Designing an antibody Fv against a DUF3024 domain-containing protein

The target is a DUF3024 domain-containing protein from Paenibacillaceae: MDPFTIRRLGKLLDGYIDLKVPREVRASVRLKYAWDGDRLTLSEERPDYGSRQWTRTAIAQFRLERGIWSVYALDDDGEWSLVPSITPCPDFERQLERVELDREGVFWTSPALIN

The starting Fv, numbered sequentially along each chain, is: VH: EVQLVQSGAEVKKPGSSVKVSCKASGYTFSSRAISWVRQAPGQGLEWMGVISPLFDRTNYAQKFQGRVTITADESTSTAYMELSSLRSEDTAVYYCARYRSFLPSGLAYWGQGTLVTVSS VL: NFMLTQPHSVSESPGKTVTISCTRSSGSIGSDDVQWYQQRPGSAPTTVIYEDNERPSGVPDRFSGSIDSSSNSASLTISGLKTEDEADYYCQSRDSSTRYLVFGGGTKLTVL

Co-folded model of the target and the binder:
């Protein structure tokens, strides 16, 4: 992933997270993202009182291939599966919007961040 | 295809309130935030606040905290801005404007403006 | 909070080039995207630049935007100036700490 694209998408994701997670709840829930090559994983973190650590749960994965972004969700077996209702396209922001809308209810399963 | 059509001009007395409507068409109403921006005669643009229906959030400029209320009615695709305790310096053209993307950083479509005149 | 400062007015002849500056008072101009709006007399504003240097469909390529980190400013450049470019121009950025939109004071462009 070229550094220019990483910076542009970083601004977009930071703005998204700022809207999605109000400041007053950030002690109990966070959103993070991480790059792995041409894959971007969006994750939720929550405190685990037993371990006194943040526990991470993956929400969505965006995969870039030949200029096209595909969107994956975790299935019941913990495997990444392409979300059939989200057509792959070159517009990352449109794909992020589709994750936010979550028409199939496959991304946001936590009560604190359910749309 | 995207249009924002605002309600007509208003003449108000000091101390009263005004509620301006902004009917949106040509896109999924809840998918984009709408800001309200005013412009006093001969003056620049002044941001008043935003409603982000997708995130169920409002944010108001500090100058207008306590006097402005921005709402949205998804069933009619209409945003509203209500300004209370009007003063003569509130005389301005009031614009609604839709953001370009679902994340509110920049405005792409503007309503035609609504002149609100506050006079005694 | 920060302010965006623009010159009050600029003027230039048809066919020439003008540059309108937009200087951020605190924090980096590069922290948030800069938009530019054109407002002709009696009309609502329209967007001529978004995301620092992008043009919406229908905006001529003689309009360009740029960022200068050393002066902490953004610039709108209009080349091949036409009489129809006579308007007020506003820069806008976002304050990430408050999520407020911040407009510059506006610049009146006169085409002589």
């Amino acid at each position: 992933m070229d550094p220019f694209t990483i910076r542009r998408l970083g601004k977009l994701l930071d703005g998204y997270i700022d809207l999605k997670v109000p400041r007053e709840v950030r002690a109990s829930v966070r959103l993070k993202y991480a790059w792995d090559g041409d894959r971007l994983t969006l994750s939720e973190e929550r405190p685990d009182y037993g371990s006194r650590q943040w526990t991470r749960t993956a929400i969505a994965q965006f995969r870039l291939e030949r200029g096209i972004w595909s969107v994956y969700a975790l299935d019941d077996d913990g495997e990444w599966s392409l979300v059939p209702s989200i057509t792959p396209c070159p517009d990352f922001e449109r794909q992020l919007e589709r994750v936010e809308l979550d028409r199939e209810g496959v991304f946001w399963t936590s009560p604190a961040l359910i749309n | 295809e995207v249009q924002l059509v605002q309600s007509g001009a208003e003449v108000k007395k000091p101390g009263s309130s005004v509620k301006v409507s902004c009917k949106a068409s040509g896109y999924t109403f809840s998918s984009r935030a709408i800001s309200w921006v005013r412009q006093a005669p001969g003056q620049g643009l002044e941001w008043m606040g935003v409603i982000s229906p997708l995130f169920d959030r409002t944010n108001y400029a500090q100058k207008f905290q306590g006097r402005v209320t921005i709402t949205a009615d998804e069933s009619t695709s209409t945003a509203y801005m209500e300004l209370s305790s009007l003063r003569s310096e509130d005389t301005a053209v009031y614009y609604c404007a839709r953001y370009r993307s679902f994340l509110p950083s920049g405005l792409a479509y503007w309503g035609q403006g609504t002149l609100v005149t506050v006079s005694s | 909070n920060f302010m965006l400062t623009q010159p009050h007015s600029v003027s230039e002849s048809p066919g020439k080039t003008v540059t309108i500056s937009c200087t951020r008072s605190s924090g980096s101009i590069g922290s948030d995207d800069v938009q530019w709006y054109q407002q002709r007399p009696g009309s609502a504003p329209t967007t001529v630049i978004y995301e620092d240097n992008e043009r919406p469909s229908g905006v001529p390529d003689r309009f360009s935007g740029s960022i200068d980190s050393s002066s902490n400013s953004a610039s709108l450049t209009i080349s091949g100036l036409k009489t129809e470019d006579e308007a007020d121009y506003y820069c806008q950025s976002r304050d990430s700490s408050t999520r407020y939109l911040v407009f510059g004071g506006g610049t009146k462009l006169t085409v002589l």

Every structure and outcome here is a computed prediction, and none rests on a measurement.

The first candidate carries heavy-chain Phe102Leu. In the starting design, our initial reference, this CDR-H3 ring rests against target Tyr16, Glu93, Leu96 and Glu97. Hypothetically, would the substitution make binding worse or better?

Prediction: Much worse. The candidate cannot be placed on the target with confidence. Leucine is still hydrophobic, but it probably cannot cover this helical surface as a broad, flat ring does.

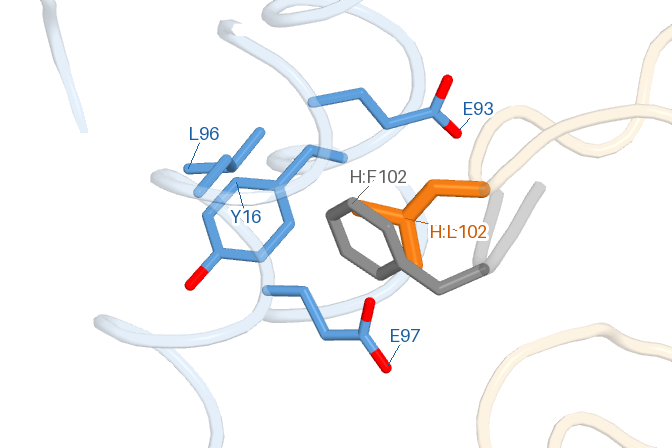
Heavy-chain Phe102Leu, with the old side chain in gray, the new one in orange, and target Tyr16, Glu93, Leu96 and Glu97 in blue. Throughout, dashed lines are the polar contacts of just the one model drawn; the text goes by what most predictions agree on, which may be fewer bonds.

Light-chain Arg99Lys changes a CDR-L3 arginine that forms a salt bridge with target Asp18 and lies near the like charge of target Arg23. Does this candidate outperform the reference at binding?

Prediction: No, it underperforms by a wide margin. No reliable binding arrangement emerges. Since the positive charge is preserved, the likely loss is arginine's reach and its forked guanidinium group, which pairs well with a carboxylate.

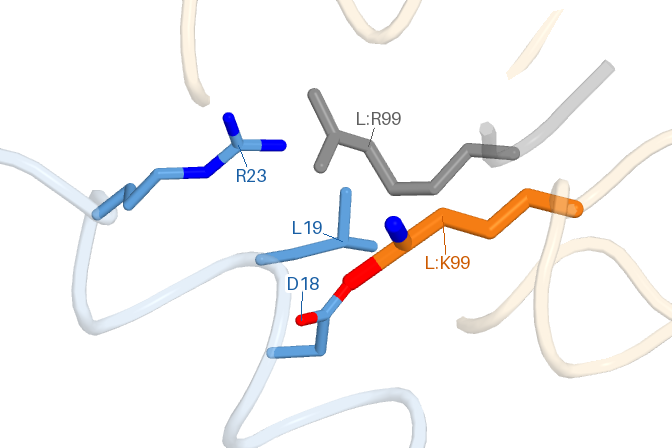
Light-chain Arg99Lys beside target Asp18, Leu19 and Arg23.

Heavy-chain Phe102Tyr adds a hydroxyl to the ring that lies against target Tyr16, Glu93, Leu96 and Glu97. Might this candidate be expected to bind more poorly?

Prediction: Yes, far poorer binding is expected. Its position on the target is uncertain. The hydroxyl may crowd the site or be buried without a partner. Taken with the leucine result, this suggests that the site needs both the shape and the nonpolar character of phenylalanine.

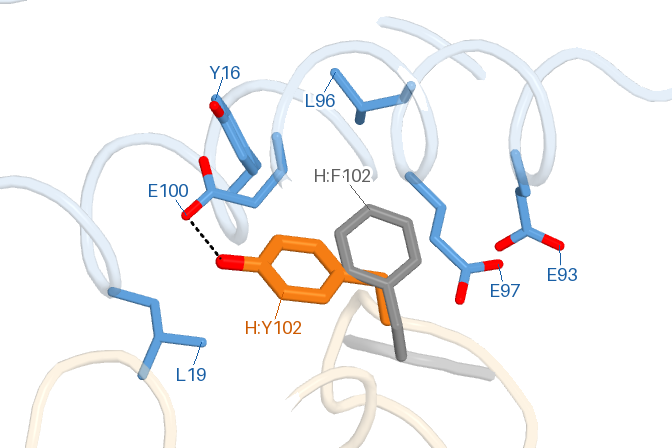
Heavy-chain Phe102Tyr among target Tyr16, Leu19, Glu93, Leu96, Glu97 and Glu100.

Heavy-chain Arg100Glu reverses the charge of a CDR-H3 residue that has no consistent contact with the target. Where does this candidate stand relative to the reference in binding?

Prediction: Ahead, and it becomes the new reference. The glutamate finds no lasting partner either, and a backbone hydrogen bond between light-chain Gly30 and target Lys11 disappears, so the contacts do not explain the gain. An effect on loop shape or overall charge is possible.

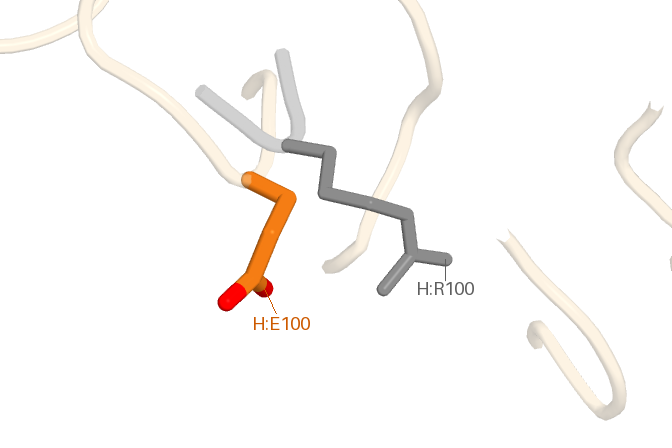
Heavy-chain Arg100Glu, with no target residue near enough to draw.

With heavy-chain Glu100 in place, the next candidate adds light-chain Ser31Asp and Asp33Glu in CDR-L1. In the reference, Ser31 only grazes target Lys11, while Asp33 forms a salt bridge with target Arg8. Is the pair likely to strengthen binding?

Prediction: Yes, likely, and both substitutions join the reference. Light-chain Asp31 forms a salt bridge with target Arg7 and lies against target Lys11, which also gains a hydrogen bond from light-chain Ser96. Light-chain Glu33 keeps only a faint contact with target Arg8. An extra acid plausibly suits this basic stretch of helix, although neither substitution can be credited separately.

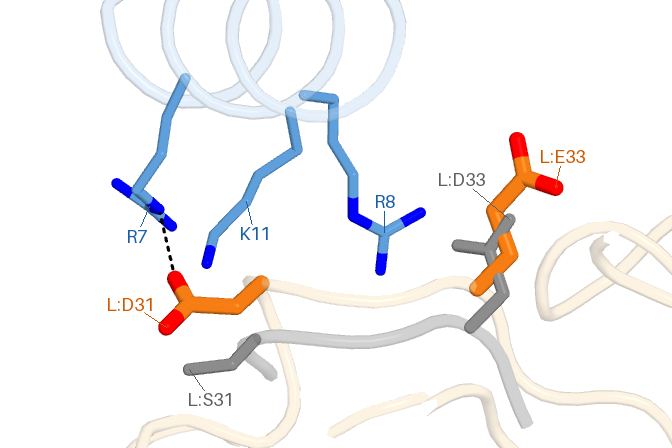
Light-chain Ser31Asp and Asp33Glu with target Arg7, Arg8 and Lys11.

Heavy-chain Ser101Leu replaces a CDR-H3 serine that sits against target Glu93 and hydrogen-bonds to it. Would binding, hypothetically, become worse or better?

Prediction: Much worse. The modelled complex is too uncertain to read contacts from. Leucine has no hydroxyl to offer and probably pushes nonpolar bulk against a charged group.

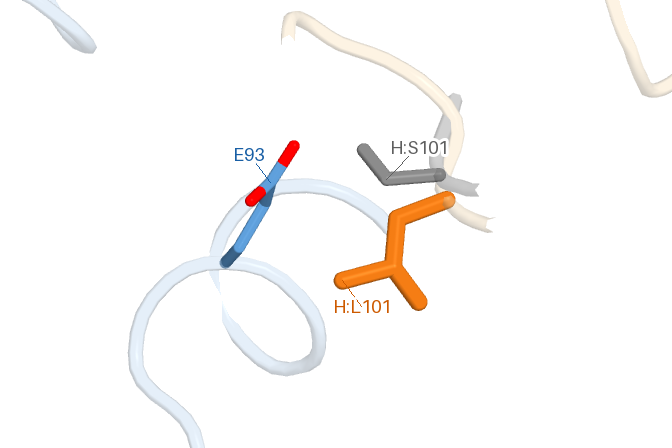
Heavy-chain Ser101Leu, overlaid on the reference pose, beside target Glu93.

Heavy-chain Arg57Lys alters CDR-H2, where the arginine hydrogen-bonds to the backbone of target Asp18 and Leu19 and leans on Leu19. Does the lysine candidate outperform the reference at binding?

Prediction: No, it falls far short. Lysine still touches target Leu19 and bonds to the Asp18 backbone, but the bond to the Leu19 backbone is gone. Arginine can span neighboring carbonyls, which lysine's compact amino group may struggle to do here.

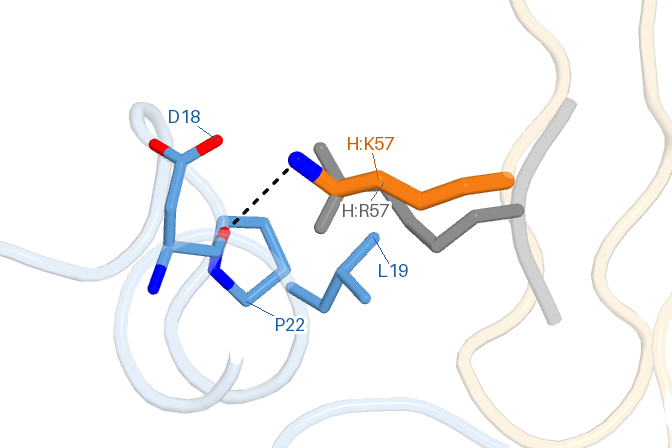
Heavy-chain Arg57Lys with target Asp18, Leu19 and Pro22.

Heavy-chain Ser101Leu now comes with heavy-chain Ser105Asp. Ser101 hydrogen-bonds to target Glu93, whereas Ser105, further along CDR-H3, has no regular partner on the target. Might this combination bind more poorly?

Prediction: Yes, much poorer binding is expected. No dependable placement is found. Ser101Leu does similar damage alone and could account for the result, and the added aspartate does not rescue it.

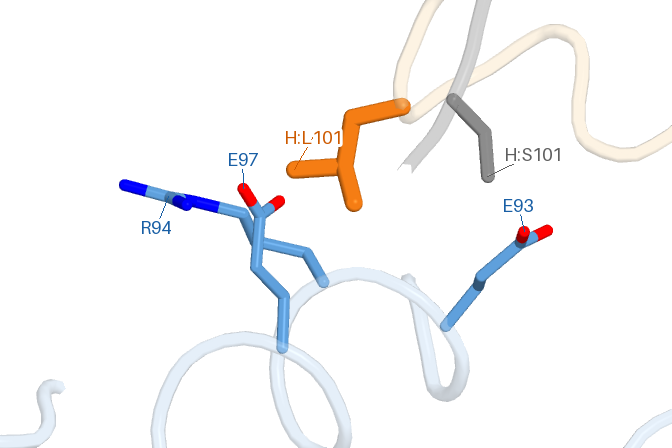
Heavy-chain Ser101Leu in this candidate, overlaid on the reference pose, with target Glu93, Arg94 and Glu97.

Another candidate combines heavy-chain Arg57Lys and Ser105Asp. The arginine holds the backbone of target Asp18 and Leu19, and the serine makes no persistent contact. Where does its binding stand relative to the reference?

Prediction: Far behind. How it would sit on the target is unresolved. The lysine may be enough to cause the drop, so the effect of Ser105Asp itself remains unknown.

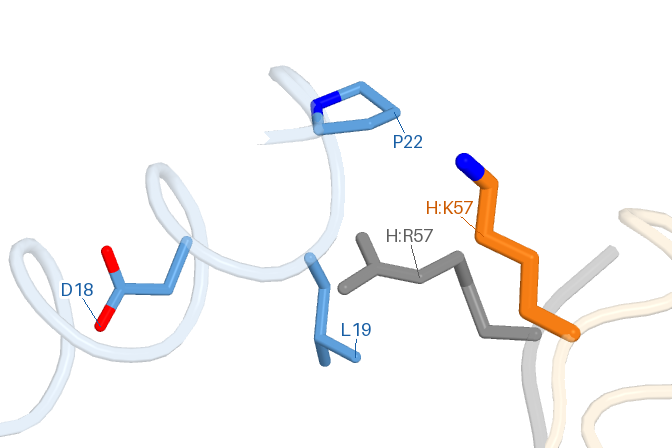
Heavy-chain Arg57Lys in this candidate, overlaid on the reference pose, with target Asp18, Leu19 and Pro22.

Heavy-chain Ser30Arg is paired with heavy-chain Arg57Lys. Ser30, in CDR-H1, does not reliably reach the target, while Arg57 engages target Asp18 and Leu19. Is this pair likely to strengthen binding?

Prediction: No, it probably weakens it. Arg30 gains no stable contact, and Lys57 merely brushes target Leu19 and Pro22. Heavy-chain Phe55 parts from target Lys20, heavy-chain Leu103 from target Glu93, and light-chain Asp31 from target Arg7. Losing the hold on the target backbone may loosen the wider interface.

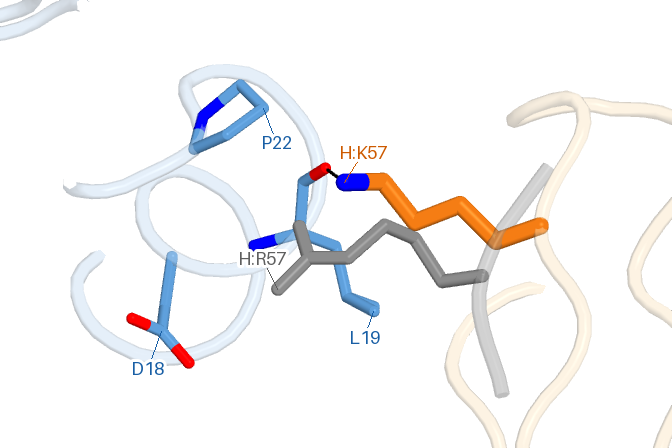
Heavy-chain Arg57Lys in this candidate, near target Asp18, Leu19 and Pro22.

Heavy-chain Arg32Tyr replaces the CDR-H1 residue that forms a salt bridge with target Glu97. In principle, would this make binding worse or better?

Prediction: Worse. Tyrosine hardly reaches target Glu97. Heavy-chain Leu54 gains contact with target Glu100, but heavy-chain Arg57 no longer rests on target Leu19. Light-chain Asp31 trades its salt bridge to target Arg7 and its packing against target Lys11 for a backbone hydrogen bond with Lys11. A neutral ring seems a poor replacement for the charge pair.

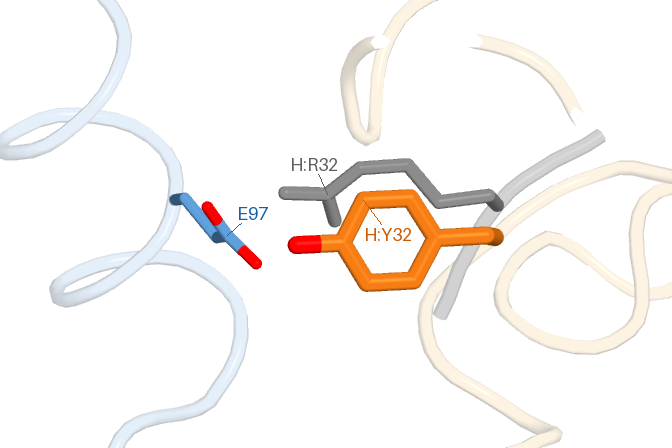
Heavy-chain Arg32Tyr beside target Glu97.

Heavy-chain Arg57Lys is next joined by heavy-chain Tyr99Ser. Arg57 bonds to the backbone of target Asp18 and Leu19, while Tyr99, at the start of CDR-H3, has no sustained target contact. Does this candidate outperform the reference at binding?

Prediction: No, it underperforms severely. The Fv sits differently, with Lys57 forming a salt bridge to target Glu93. That bridge probably reflects the loss of the original fit, to which either substitution could contribute.

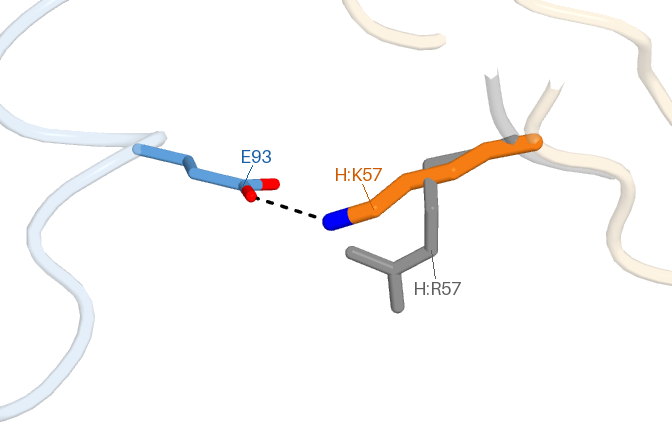
Heavy-chain Arg57Lys near target Glu93, with the reference overlaid on the candidate's pose.

Heavy-chain Ser30Arg now appears alone, replacing a serine with no settled target partner. Might it be expected to bind more poorly?

Prediction: No; binding should be similar, and the reference is kept. The arginine also stays free of lasting contacts. This points to Arg57Lys as the likelier cause of the decline when the two are combined.

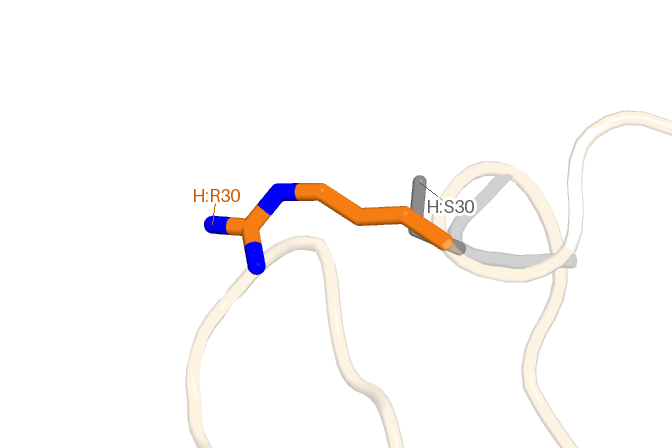
Heavy-chain Ser30Arg, with no target residue close enough to show.

Heavy-chain Leu103Lys comes with light-chain Gly30Asp. The CDR-H3 leucine nestles against target Leu12, Tyr16 and Glu93, and the CDR-L1 glycine makes a backbone hydrogen bond with target Arg8. Where does this candidate stand against the reference in binding?

Prediction: Far behind. It has no trustworthy bound arrangement. Lysine may bury a charge in a largely nonpolar patch, and aspartate may disturb a backbone shape that glycine allows, but the two effects cannot be separated.

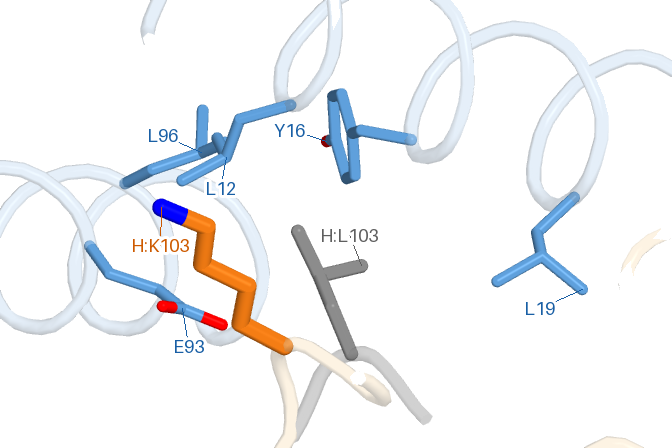
Heavy-chain Leu103Lys, overlaid on the reference pose, with target Leu12, Tyr16, Leu19, Glu93 and Leu96.

Heavy-chain Tyr99Ser, on its own, removes a CDR-H3 ring that does not consistently touch the target. Is it likely to strengthen binding?

Prediction: No, it probably weakens it greatly. Serine makes no regular contact either, yet the Fv adopts a different pose. Direct contacts do not explain this; the tyrosine may brace the loop from within the antibody.

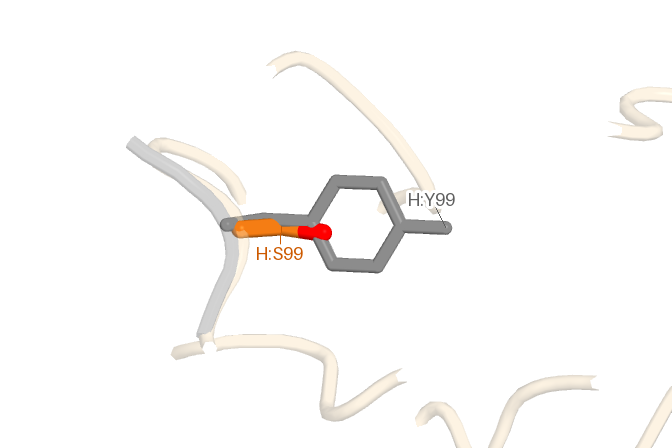
Heavy-chain Tyr99Ser, with the reference overlaid on the candidate's pose and no target residue near enough to draw.

The best design overall carries heavy-chain Arg100Glu with light-chain Ser31Asp and Asp33Glu. It is predicted to bind far better than the start, and its interface is modelled with moderate confidence.

Its sequence is: VH: EVQLVQSGAEVKKPGSSVKVSCKASGYTFSSRAISWVRQAPGQGLEWMGVISPLFDRTNYAQKFQGRVTITADESTSTAYMELSSLRSEDTAVYYCARYESFLPSGLAYWGQGTLVTVSS VL: NFMLTQPHSVSESPGKTVTISCTRSSGSIGDDEVQWYQQRPGSAPTTVIYEDNERPSGVPDRFSGSIDSSSNSASLTISGLKTEDEADYYCQSRDSSTRYLVFGGGTKLTVL

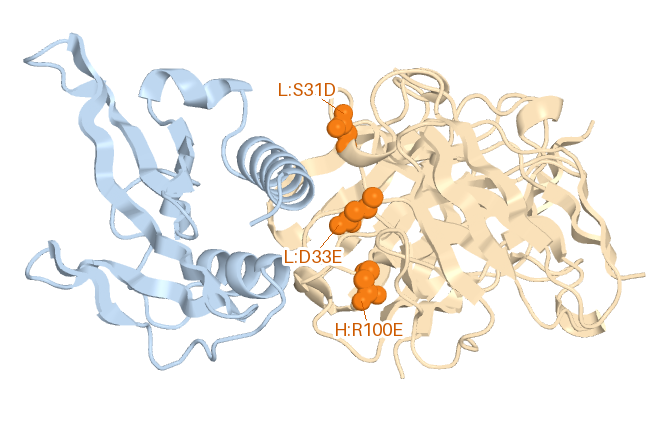
The final complex, with the target in pale blue, the Fv in pale orange, and the side chains changed from the start as orange spheres.

For this target, the predictions favor a nonpolar center around target Leu12, Tyr16, Leu19 and Leu96, covered by heavy-chain Phe55, Phe102, Leu103 and Pro104. At heavy-chain position 102, phenylalanine is strongly preferred to leucine or tyrosine. Around that center, they favor arginine at heavy-chain 32 for target Glu97, at heavy-chain 57 for the backbone of target Asp18 and Leu19, and at light-chain 99 for the side chain of target Asp18. A small hydrogen-bonding residue, heavy-chain Ser101, suits target Glu93.

Opposite target Arg7, Arg8 and Lys11, the predictions favor an acidic and polar light-chain surface, supplied by Asp31, Asp52 and Ser96, with Glu33 nearby and the Gly30 backbone also contributing. Away from direct contact, they prefer glutamate to arginine at heavy-chain 100 and tyrosine to serine at heavy-chain 99. They argue against treating lysine as a stand-in for an interface arginine, putting nonpolar bulk at heavy-chain 101 and, less certainly, placing a charge at heavy-chain 103 or light-chain 30.